Our target is the large ribosomal subunit protein uL29 from a Planctomycetota bacterium. The site is a pair of helical stretches and the loop between them, offering exposed leucines amid charged and polar side chains.

The target sequence: MTFDALRGQPEKELQAKQNQLAQENFKAQFTTEAMTPQRGTEIRNRRRELARIRTVLEGRKALERAKAEEQTIEGKLKLLGKPHEGDQAQKRSRTKLKNRLSQVKRTIRELDALSKGK

The starting nanobody, numbered sequentially along its chain: QVQLQESGGGLVQAGGSLRLSCAVSGSISNIWATGWYRQAPGKQREFVASILNDGVTYYRDSVKGRFTISRDNAKNTVYLQMNSLKPEDTAVYYCNAGLEDRYNPNRLYIYWGQGTQVTVSS

Co-folded model of the target and the binder:
Amino acid sequence: MTFDALRGQPEKELQAKQNQLAQENFKAQFTTEAMTPQRGTEIRNRRRELARIRTVLEGRKALERAKAEEQTIEGKLKLLGKPHEGDQAQKRSRTKLKNRLSQVKRTIRELDALSKGK
Amino acid sequence: QVQLQESGGGLVQAGGSLRLSCAVSGSISNIWATGWYRQAPGKQREFVASILNDGVTYYRDSVKGRFTISRDNAKNTVYLQMNSLKPEDTAVYYCNAGLEDRYNPNRLYIYWGQGTQVTVSS
């Protein structure tokens, strides 16, 4: 299954596929059957798909963490007031948070683009 | 579950003083900041002062030198000492607090009090 097809699936379905493929490869590791080219190809294909599923799931976790950080920084900016409402120390603290917010928003855009196959 | 309760508001003549208190109670985690906002009738809520967990304070320019924010960590209470009050300070004063989640510091929860009325007569 391609990255595009995997990116469209709910987390529960990806986790179920991950468990199924891992179990199939575990069984293949402990069988006494002779290795064939077809069986070797199947094991490699399952490993590649497991790697793709892991990449999709880790990307979703990273996006969730970045969105949580965005919300936290936006909350902190609200607690400091608007740029024109405070003194110079408040303005410096706001600038530091605004710079980090820009980095986090860029990260969210990059992760969101990757989740959509760009 | 966190609750903020303001007290100390009232009616005072211009040039007078009031001290507002905001008690933070409940399941208190790491308090990142506490502060005060105010809202006059027909106006937007505006920043007044804040104090961060490291003790750094910020003030609205129009209140700097007249208002002092302070905190009693033992009581989880923040104070706003308001001196040299002017009629334009008349507003509902709201306490707020930002608390970091105990288990995930990337999660910030913002709580607001119900507000206390301050009226400064000329």
């Amino acid at each position: 299954m391609t990255f595009d097809a995997l990116r469209g699936q709910p987390e529960k379905e990806l986790q179920a596929k991950q468990n199924q493929l891992a179990q199939e490869n575990f069984k293949a590791q402990f069988t006494t059957e002779a290795m064939t080219p077809q069986r070797g190809t199947e094991i490699r294909n399952r490993r590649r798909e497991l790697a793709r599923i892991r990449t999709v799931l880790e990307g979703r976790k990273a996006l969730e963490r970045a969105k949580a950080e965005e919300q936290t920084i936006e909350g902190k900016l609200k607690l400091l007031g608007k740029p024109h409402e405070g003194d110079q120390a408040q303005k410096r603290s706001r600038t530091k948070l605004k710079n980090r917010l820009s980095q986090v928003k860029r990260t969210i855009r990059e992760l969101d683009a990757l989740s959509k196959g760009k | 579950q966190v609750q903020l309760q303001e007290s100390g508001g009232g009616l005072v003549q211009a040039g007078g003083s009031l001290r507002l208190s905001c008690a933070v109670s409940g399941s208190i985690s790491n308090i990142w900041a506490t502060g005060w906002y105010r809202q006059a009738p027909g106006k937007q809520r505006e920043f007044v002062a804040s104090i961060l967990n490291d003790g750094v304070t910020y003030y609205r320019d129009s209140v700097k030198g007249r208002f002092t924010i302070s905190r009693d960590n033992a009581k989880n209470t923040v104070y706003l000492q308001m001196n040299s009050l002017k009629p334009e300070d008349t507003a509902v004063y709201y306490c707020n607090a930002g608390l970091e989640d105990r288990y995930n510091p990337n999660r910030l929860y913002i709580y607001w009090g119900q507000g206390t009325q301050v009226t400064v007569s000329s």

At the outset, the binder's CDR3 lies along one target helix, from Thr72 to Leu79, and Trp32 of CDR1 rests on that helix's Lys76, Leu79 and Leu80. CDR2 and nearby framework residues meet the target's loop, with salt bridges to Glu85 and Asp87. Nobody has measured binding here: every structure and effect comes from computational prediction. Each variant is built on, and compared with, the best design so far, which we call the working design.

We begin in CDR3 with Leu108→Phe. The leucine lies against the target's Thr72, Gly75 and Lys76, and its backbone hydrogen-bonds to Thr72. The variant is a much better predicted binder and becomes the working design. Phenylalanine gives up the hydrogen bond but keeps the packing and adds target Leu79, while binder Trp32 gains target Leu97. Glycine leaves an open patch on a helix, and a flat ring probably covers it more fully.

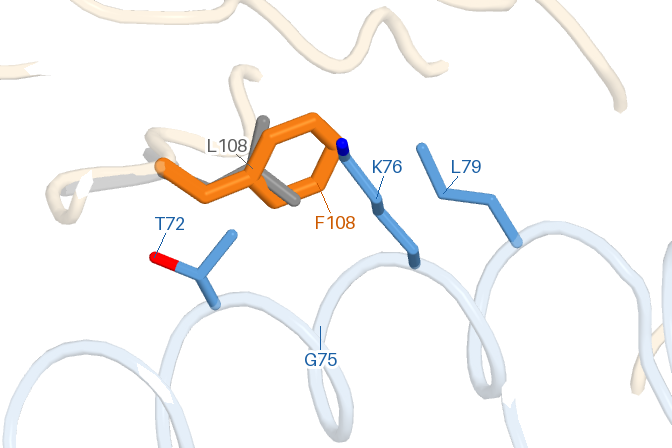
Leu108→Phe beside Thr72, Gly75, Lys76 and Leu79, with the old side chain gray, the new one orange and target residues blue. Only one of the repeated predictions is pictured each time, with dashes for its possible hydrogen bonds; the discussion ignores those that don't recur across predictions.

Next comes Tyr59→Ala/Asn106→Asp. Tyr59, in CDR2, has no lasting target contact; Asn106, in CDR3, touches the target's Ala68 and Glu69 and makes a backbone hydrogen bond to Thr72. The pair is predicted to be harmful. Asp106 loses only Glu69, perhaps through repulsion between the acids, but the alanine may share the blame.

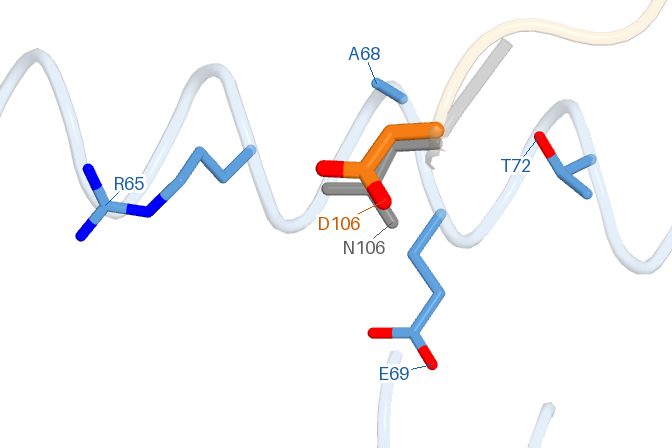
Asn106→Asp near target Arg65, Ala68, Glu69 and Thr72.

Tyr58→Arg replaces a CDR2 ring that sits against the target's Leu80 and Gln90 and hydrogen-bonds to the Gln90 backbone. This is a much poorer predicted binder, with no reliable placement on the target. In these surroundings, a flexible, charged chain apparently cannot make up for the ring's packing.

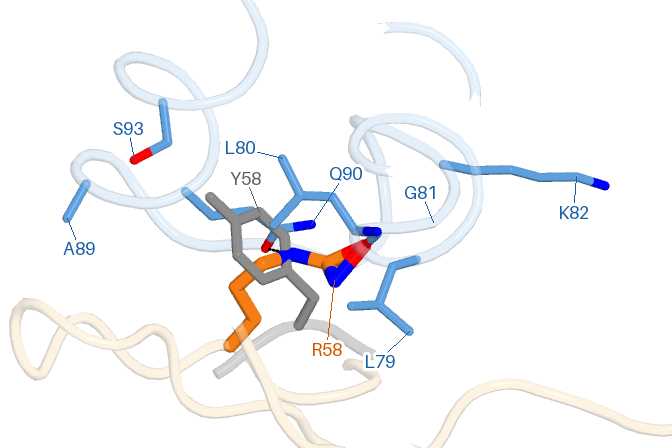
Tyr58→Arg with target residues including Leu80, Gln90 and Ser93.

In Ala33→Gly/Asn96→Gly/Phe108→Arg, all three original residues meet target Leu79: Ala33 packs against it, Asn96 grazes it, and Phe108 covers it along with the neighboring helix surface. The combination is predicted to be very harmful, and the complex becomes uncertain. Stripping the cover from a leucine while bringing a positive charge near target Lys76 could explain that.

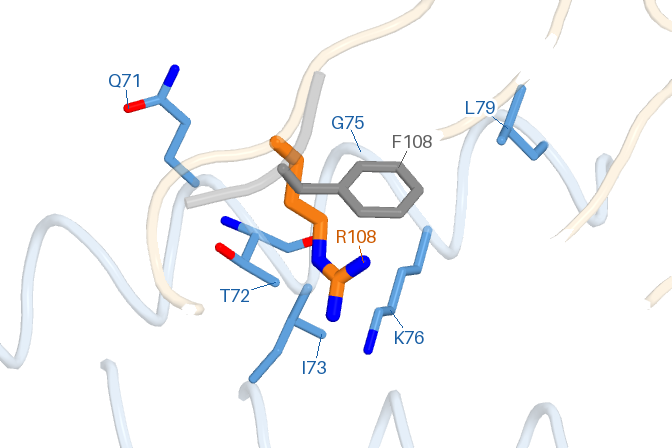
Phe108→Arg, laid onto the earlier pose, near target Thr72, Gly75, Lys76 and Leu79.

Trp32→Phe/Tyr58→Thr changes two aromatics. The tryptophan spans the target's Lys76, Leu79, Leu80 and Leu97, and the tyrosine adjoins Leu80 and Gln90. We get a far poorer predicted binder with no settled pose. Both replacements are smaller, so target Leu80 may be left underpacked.

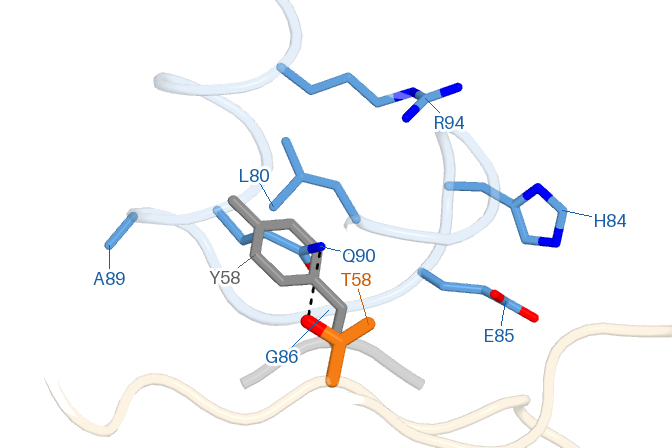
Tyr58→Thr with target residues including Leu80, Ala89 and Gln90.

Now take Trp32→Asn/Glu100→Gln/Phe108→Leu. All three original side chains touch target Lys76, and Glu100, in CDR3, forms a salt bridge with it. The set is predicted to be strongly harmful, and no dependable complex emerges. It undoes our earlier gain and removes a charge and another ring, so the causes cannot be separated.

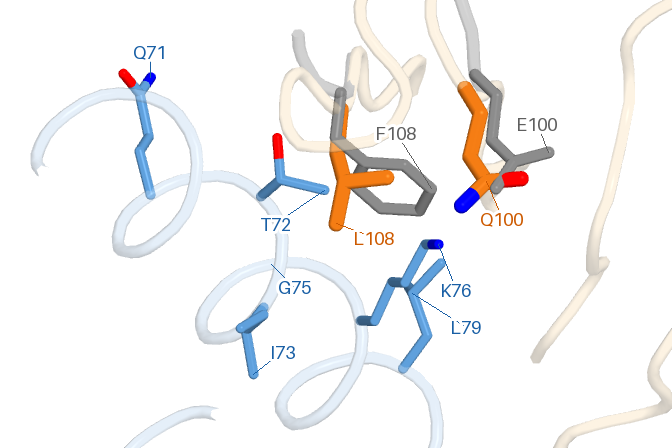
Phe108→Leu and Glu100→Gln, laid onto the earlier pose, near target Thr72, Gly75, Lys76 and Leu79.

With Trp32→Tyr/Arg107→Gly, we alter the tryptophan on the target's leucines and a CDR3 residue whose backbone hydrogen-bonds to target Thr72. The result is a poorer predicted binder. Tyr32 keeps Lys76 and Leu79 but misses Leu80 and Leu97, and Gly107 holds no steady contact. The binder shifts, gaining links to target Glu85 and Asp87 that seemingly fail to compensate for a smaller ring and a looser loop.

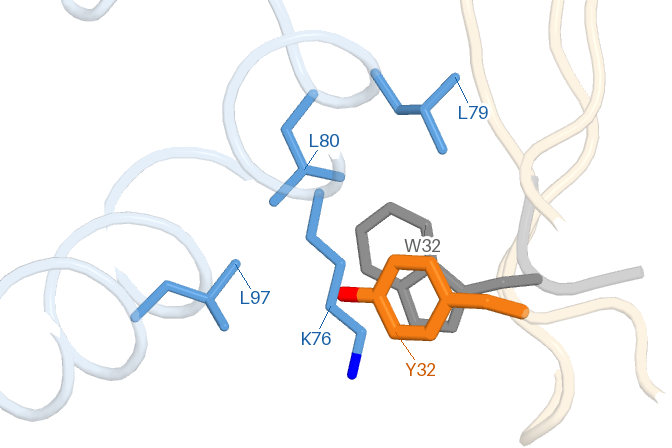
Trp32→Tyr beside target Lys76, Leu79, Leu80 and Leu97.

Glu100→Trp exchanges the acid that packs and pairs with target Lys76 for a large aromatic. The mutation is predicted to be very harmful, leaving the binder's position unresolved. Plausibly the salt bridge is lost with nothing else in this design to steady the interface.

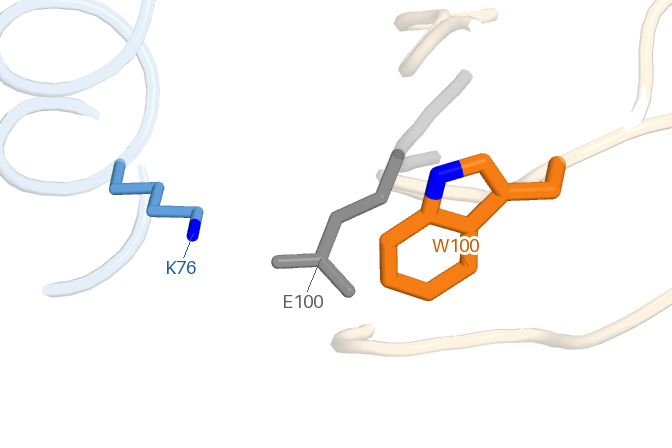
Glu100→Trp, laid onto the earlier pose, beside target Lys76.

We return to CDR2 with Tyr58→Arg/Tyr59→Leu. The first tyrosine contacts the target's Leu80 and Gln90, while the second has no consistent partner. This variant is a much poorer predicted binder, without a trustworthy pose. Arginine alone fared similarly, so the neighboring leucine offers no evident rescue.

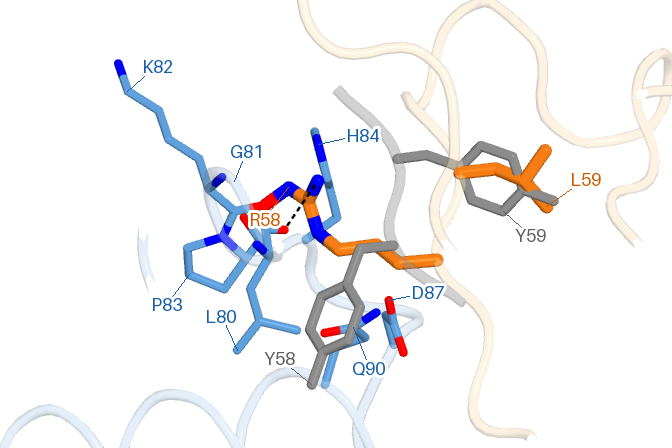
Tyr58→Arg and Tyr59→Leu with target residues including Leu80, Asp87 and Gln90.

Glu100→Asp/Phe108→Tyr shortens the partner of target Lys76 and adds a hydroxyl to the ring over target Gly75 and Leu79. Together they are predicted to be severely harmful, and the docking is undefined. The shorter acid may not reach, or the hydroxyl may be awkward to bury.

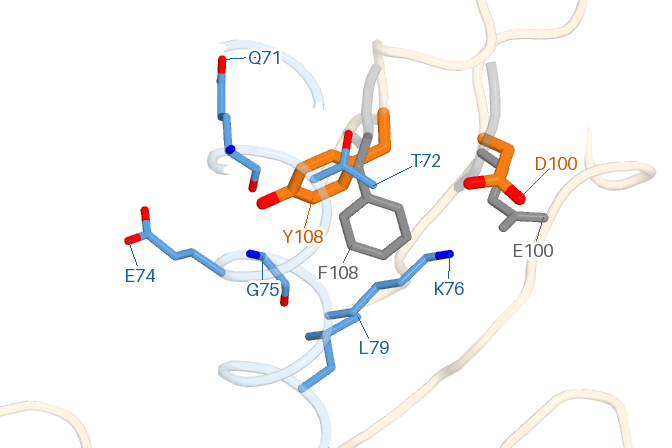
Phe108→Tyr and Glu100→Asp, laid onto the earlier pose, near target Gly75, Lys76 and Leu79.

In Tyr58→Phe/Ile110→Pro, the tyrosine is the one bonded to the backbone of target Gln90, and the CDR3 isoleucine lies on target Gly75 and Leu79. The variant is a far poorer predicted binder and finds no convincing position. Proline could distort CDR3, though the missing hydroxyl may also matter.

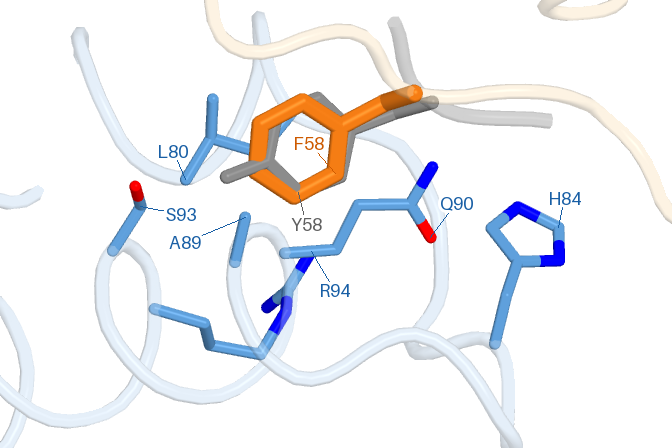
Tyr58→Phe with target residues including Leu80, Gln90 and Ser93.

Consider Trp32→Ser/Val56→Lys/Phe108→Ser, which replaces both rings on target Lys76 and Leu79, plus a CDR2 valine touching target Gln90. The effect is predicted to be very harmful, with no credible arrangement of the two proteins. Serines are presumably too small and polar to cover that surface, whatever the lysine does.

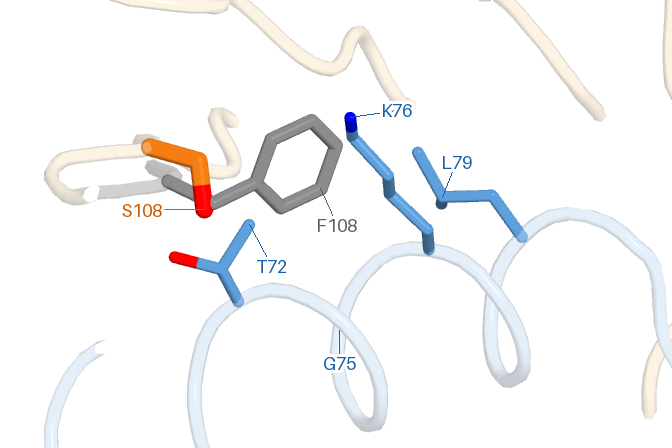
Phe108→Ser, laid onto the earlier pose, near target Thr72, Gly75, Lys76 and Leu79.

Trp32→Gln/Phe108→Gln swaps the same two rings, which share the target's Lys76 and Leu79, for longer polar side chains. Here we have a much poorer predicted binder, again with no clear pose. Length seems no substitute for a broad nonpolar face.

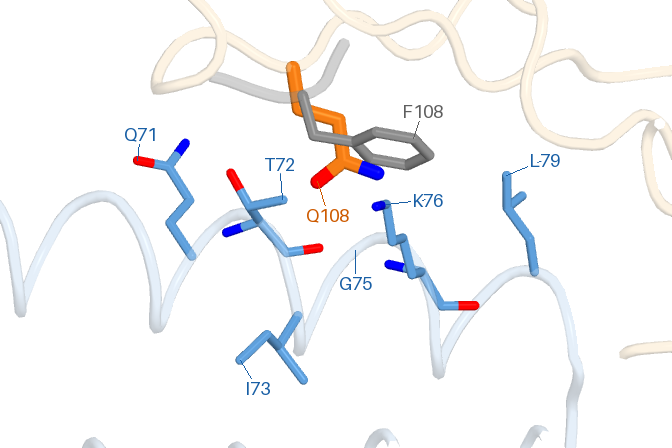
Phe108→Gln, laid onto the earlier pose, near target Thr72, Gly75, Lys76 and Leu79.

Then comes Leu52→Ser/Gly98→Tyr/Asn106→Asp. Leu52, in CDR2, packs against target Leu80; Gly98, in CDR3, just brushes target Leu79; and Asn106 meets target Ala68, Glu69 and Thr72. The trio is predicted to be strongly harmful, and the binder cannot be placed reliably. Lost packing, crowding by the tyrosine and charge repulsion are all candidates.

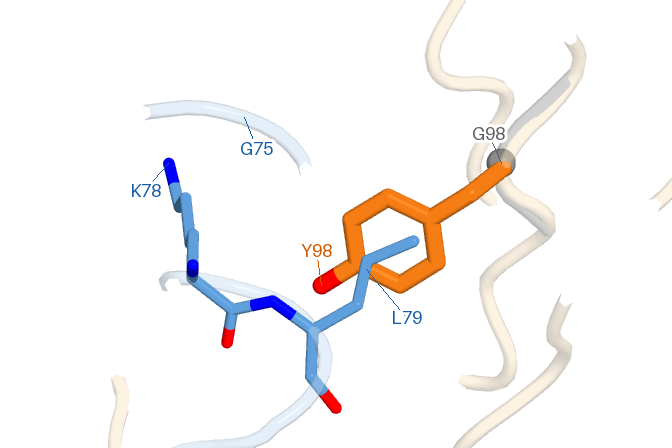
Gly98→Tyr, laid onto the earlier pose, near target Gly75, Lys78 and Leu79.

Ser50→Asn/Glu100→Trp changes a CDR2 serine that hydrogen-bonds to the backbone of target Leu79, along with the glutamate paired with target Lys76. The pair is predicted to be helpful, and both mutations join Phe108 in the working design. Asn50 only skims target Leu79 and Leu80, and Trp100 skims Thr72 and Lys76.

The binder also shifts. Its framework Tyr37 now bonds to the target backbone at Leu79 and Gly81, and its Phe47 meets Glu85, while contacts from binder Trp32 to Leu97, Leu52 to Leu80 and Thr57 to Gln90 disappear. Since Trp100 alone was predicted to be very harmful, Asn50 changes the result, perhaps by allowing this new seating. The two residues' light contacts do not explain the gain.

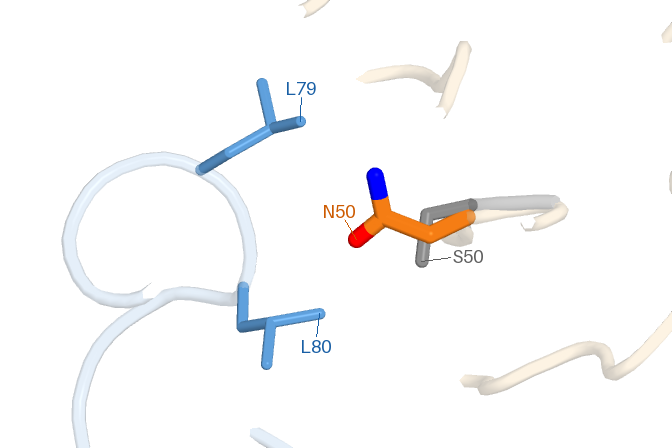
Ser50→Asn beside target Leu79 and Leu80, with the old binder laid onto the new pose.

Thr57→Ser/Tyr58→Arg/Tyr59→Phe rewrites a stretch of CDR2. At this point Thr57 has no stable contact, Tyr58 touches the target's Leu80, Ala89, Gln90 and Ser93 and hydrogen-bonds to that serine, and Tyr59 bonds through its backbone to target Asp87. The variant is a better predicted binder, and all three mutations are kept.

Arg58 hydrogen-bonds to the target backbone at Leu80, Lys82, Pro83 and Asp87 and packs along Gly86, Asp87 and Gln90, despite the like charge of target Arg94 nearby. Phe59 preserves the backbone link, Ser57 makes only glancing contact, and binder Trp32 regains target Leu97. Arginine suits a loop with exposed carbonyls, but its earlier showing suggests it needs the shifted pose, its new neighbors, or both.

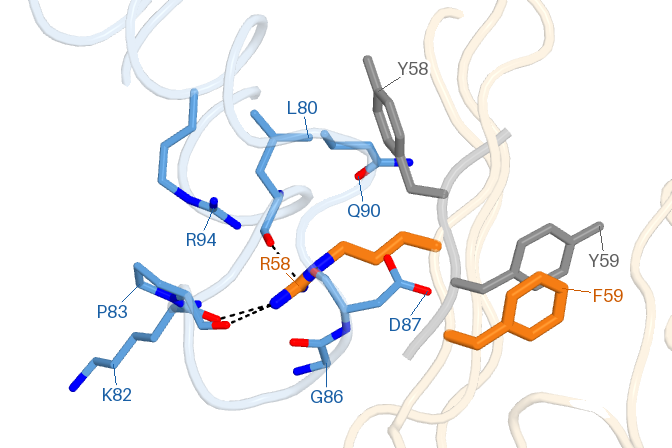
Tyr58→Arg and Tyr59→Phe with target residues including Leu80, Lys82, Pro83, Asp87 and Arg94.

That makes Ser50→Asn/Thr57→Ser/Tyr58→Arg/Tyr59→Phe/Glu100→Trp/Leu108→Phe the best design overall. It is a much better predicted binder than the start, although its modelled interface is only moderately confident.

Its sequence: QVQLQESGGGLVQAGGSLRLSCAVSGSISNIWATGWYRQAPGKQREFVANILNDGVSRFRDSVKGRFTISRDNAKNTVYLQMNSLKPEDTAVYYCNAGLWDRYNPNRFYIYWGQGTQVTVSS

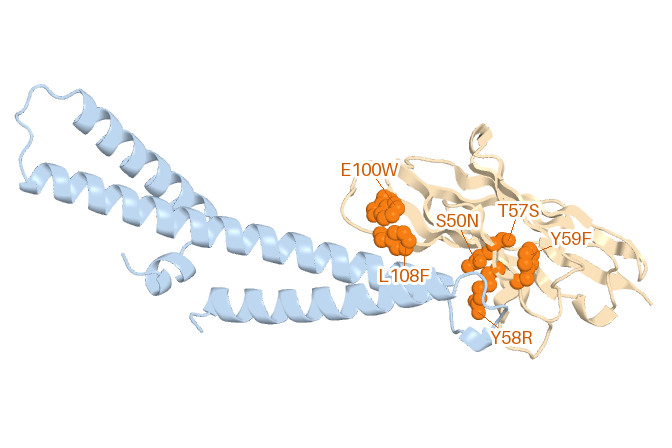
The final complex, with the target pale blue, the binder pale orange and side chains that differ from the start as orange spheres.

So what does this target want? The predictions favor broad nonpolar cover for its helical surface: binder Phe108 over Gly75 and Leu79, Trp32 across Lys76, Leu79, Leu80 and Leu97, and Ile110 and Leu52 alongside. Phe108 has the cleanest evidence, because the others were only changed in combinations.

Around the target's loop, the predictions favor hydrogen bonds and complementary charge. The binder's Asn50 bonds to Gln90 and the Leu79 backbone, Arg58 engages the loop's backbone, and Phe59's main chain and Lys64 hold Asp87.

They argue against small or polar residues at binder positions 32 and 108 and, more tentatively, against proline at 110, bulk at 98 or an acid at 106. Above all, avoid transplanting Arg58 or Trp100 without their companions: each is predicted to be very harmful alone, yet both belong to the best design.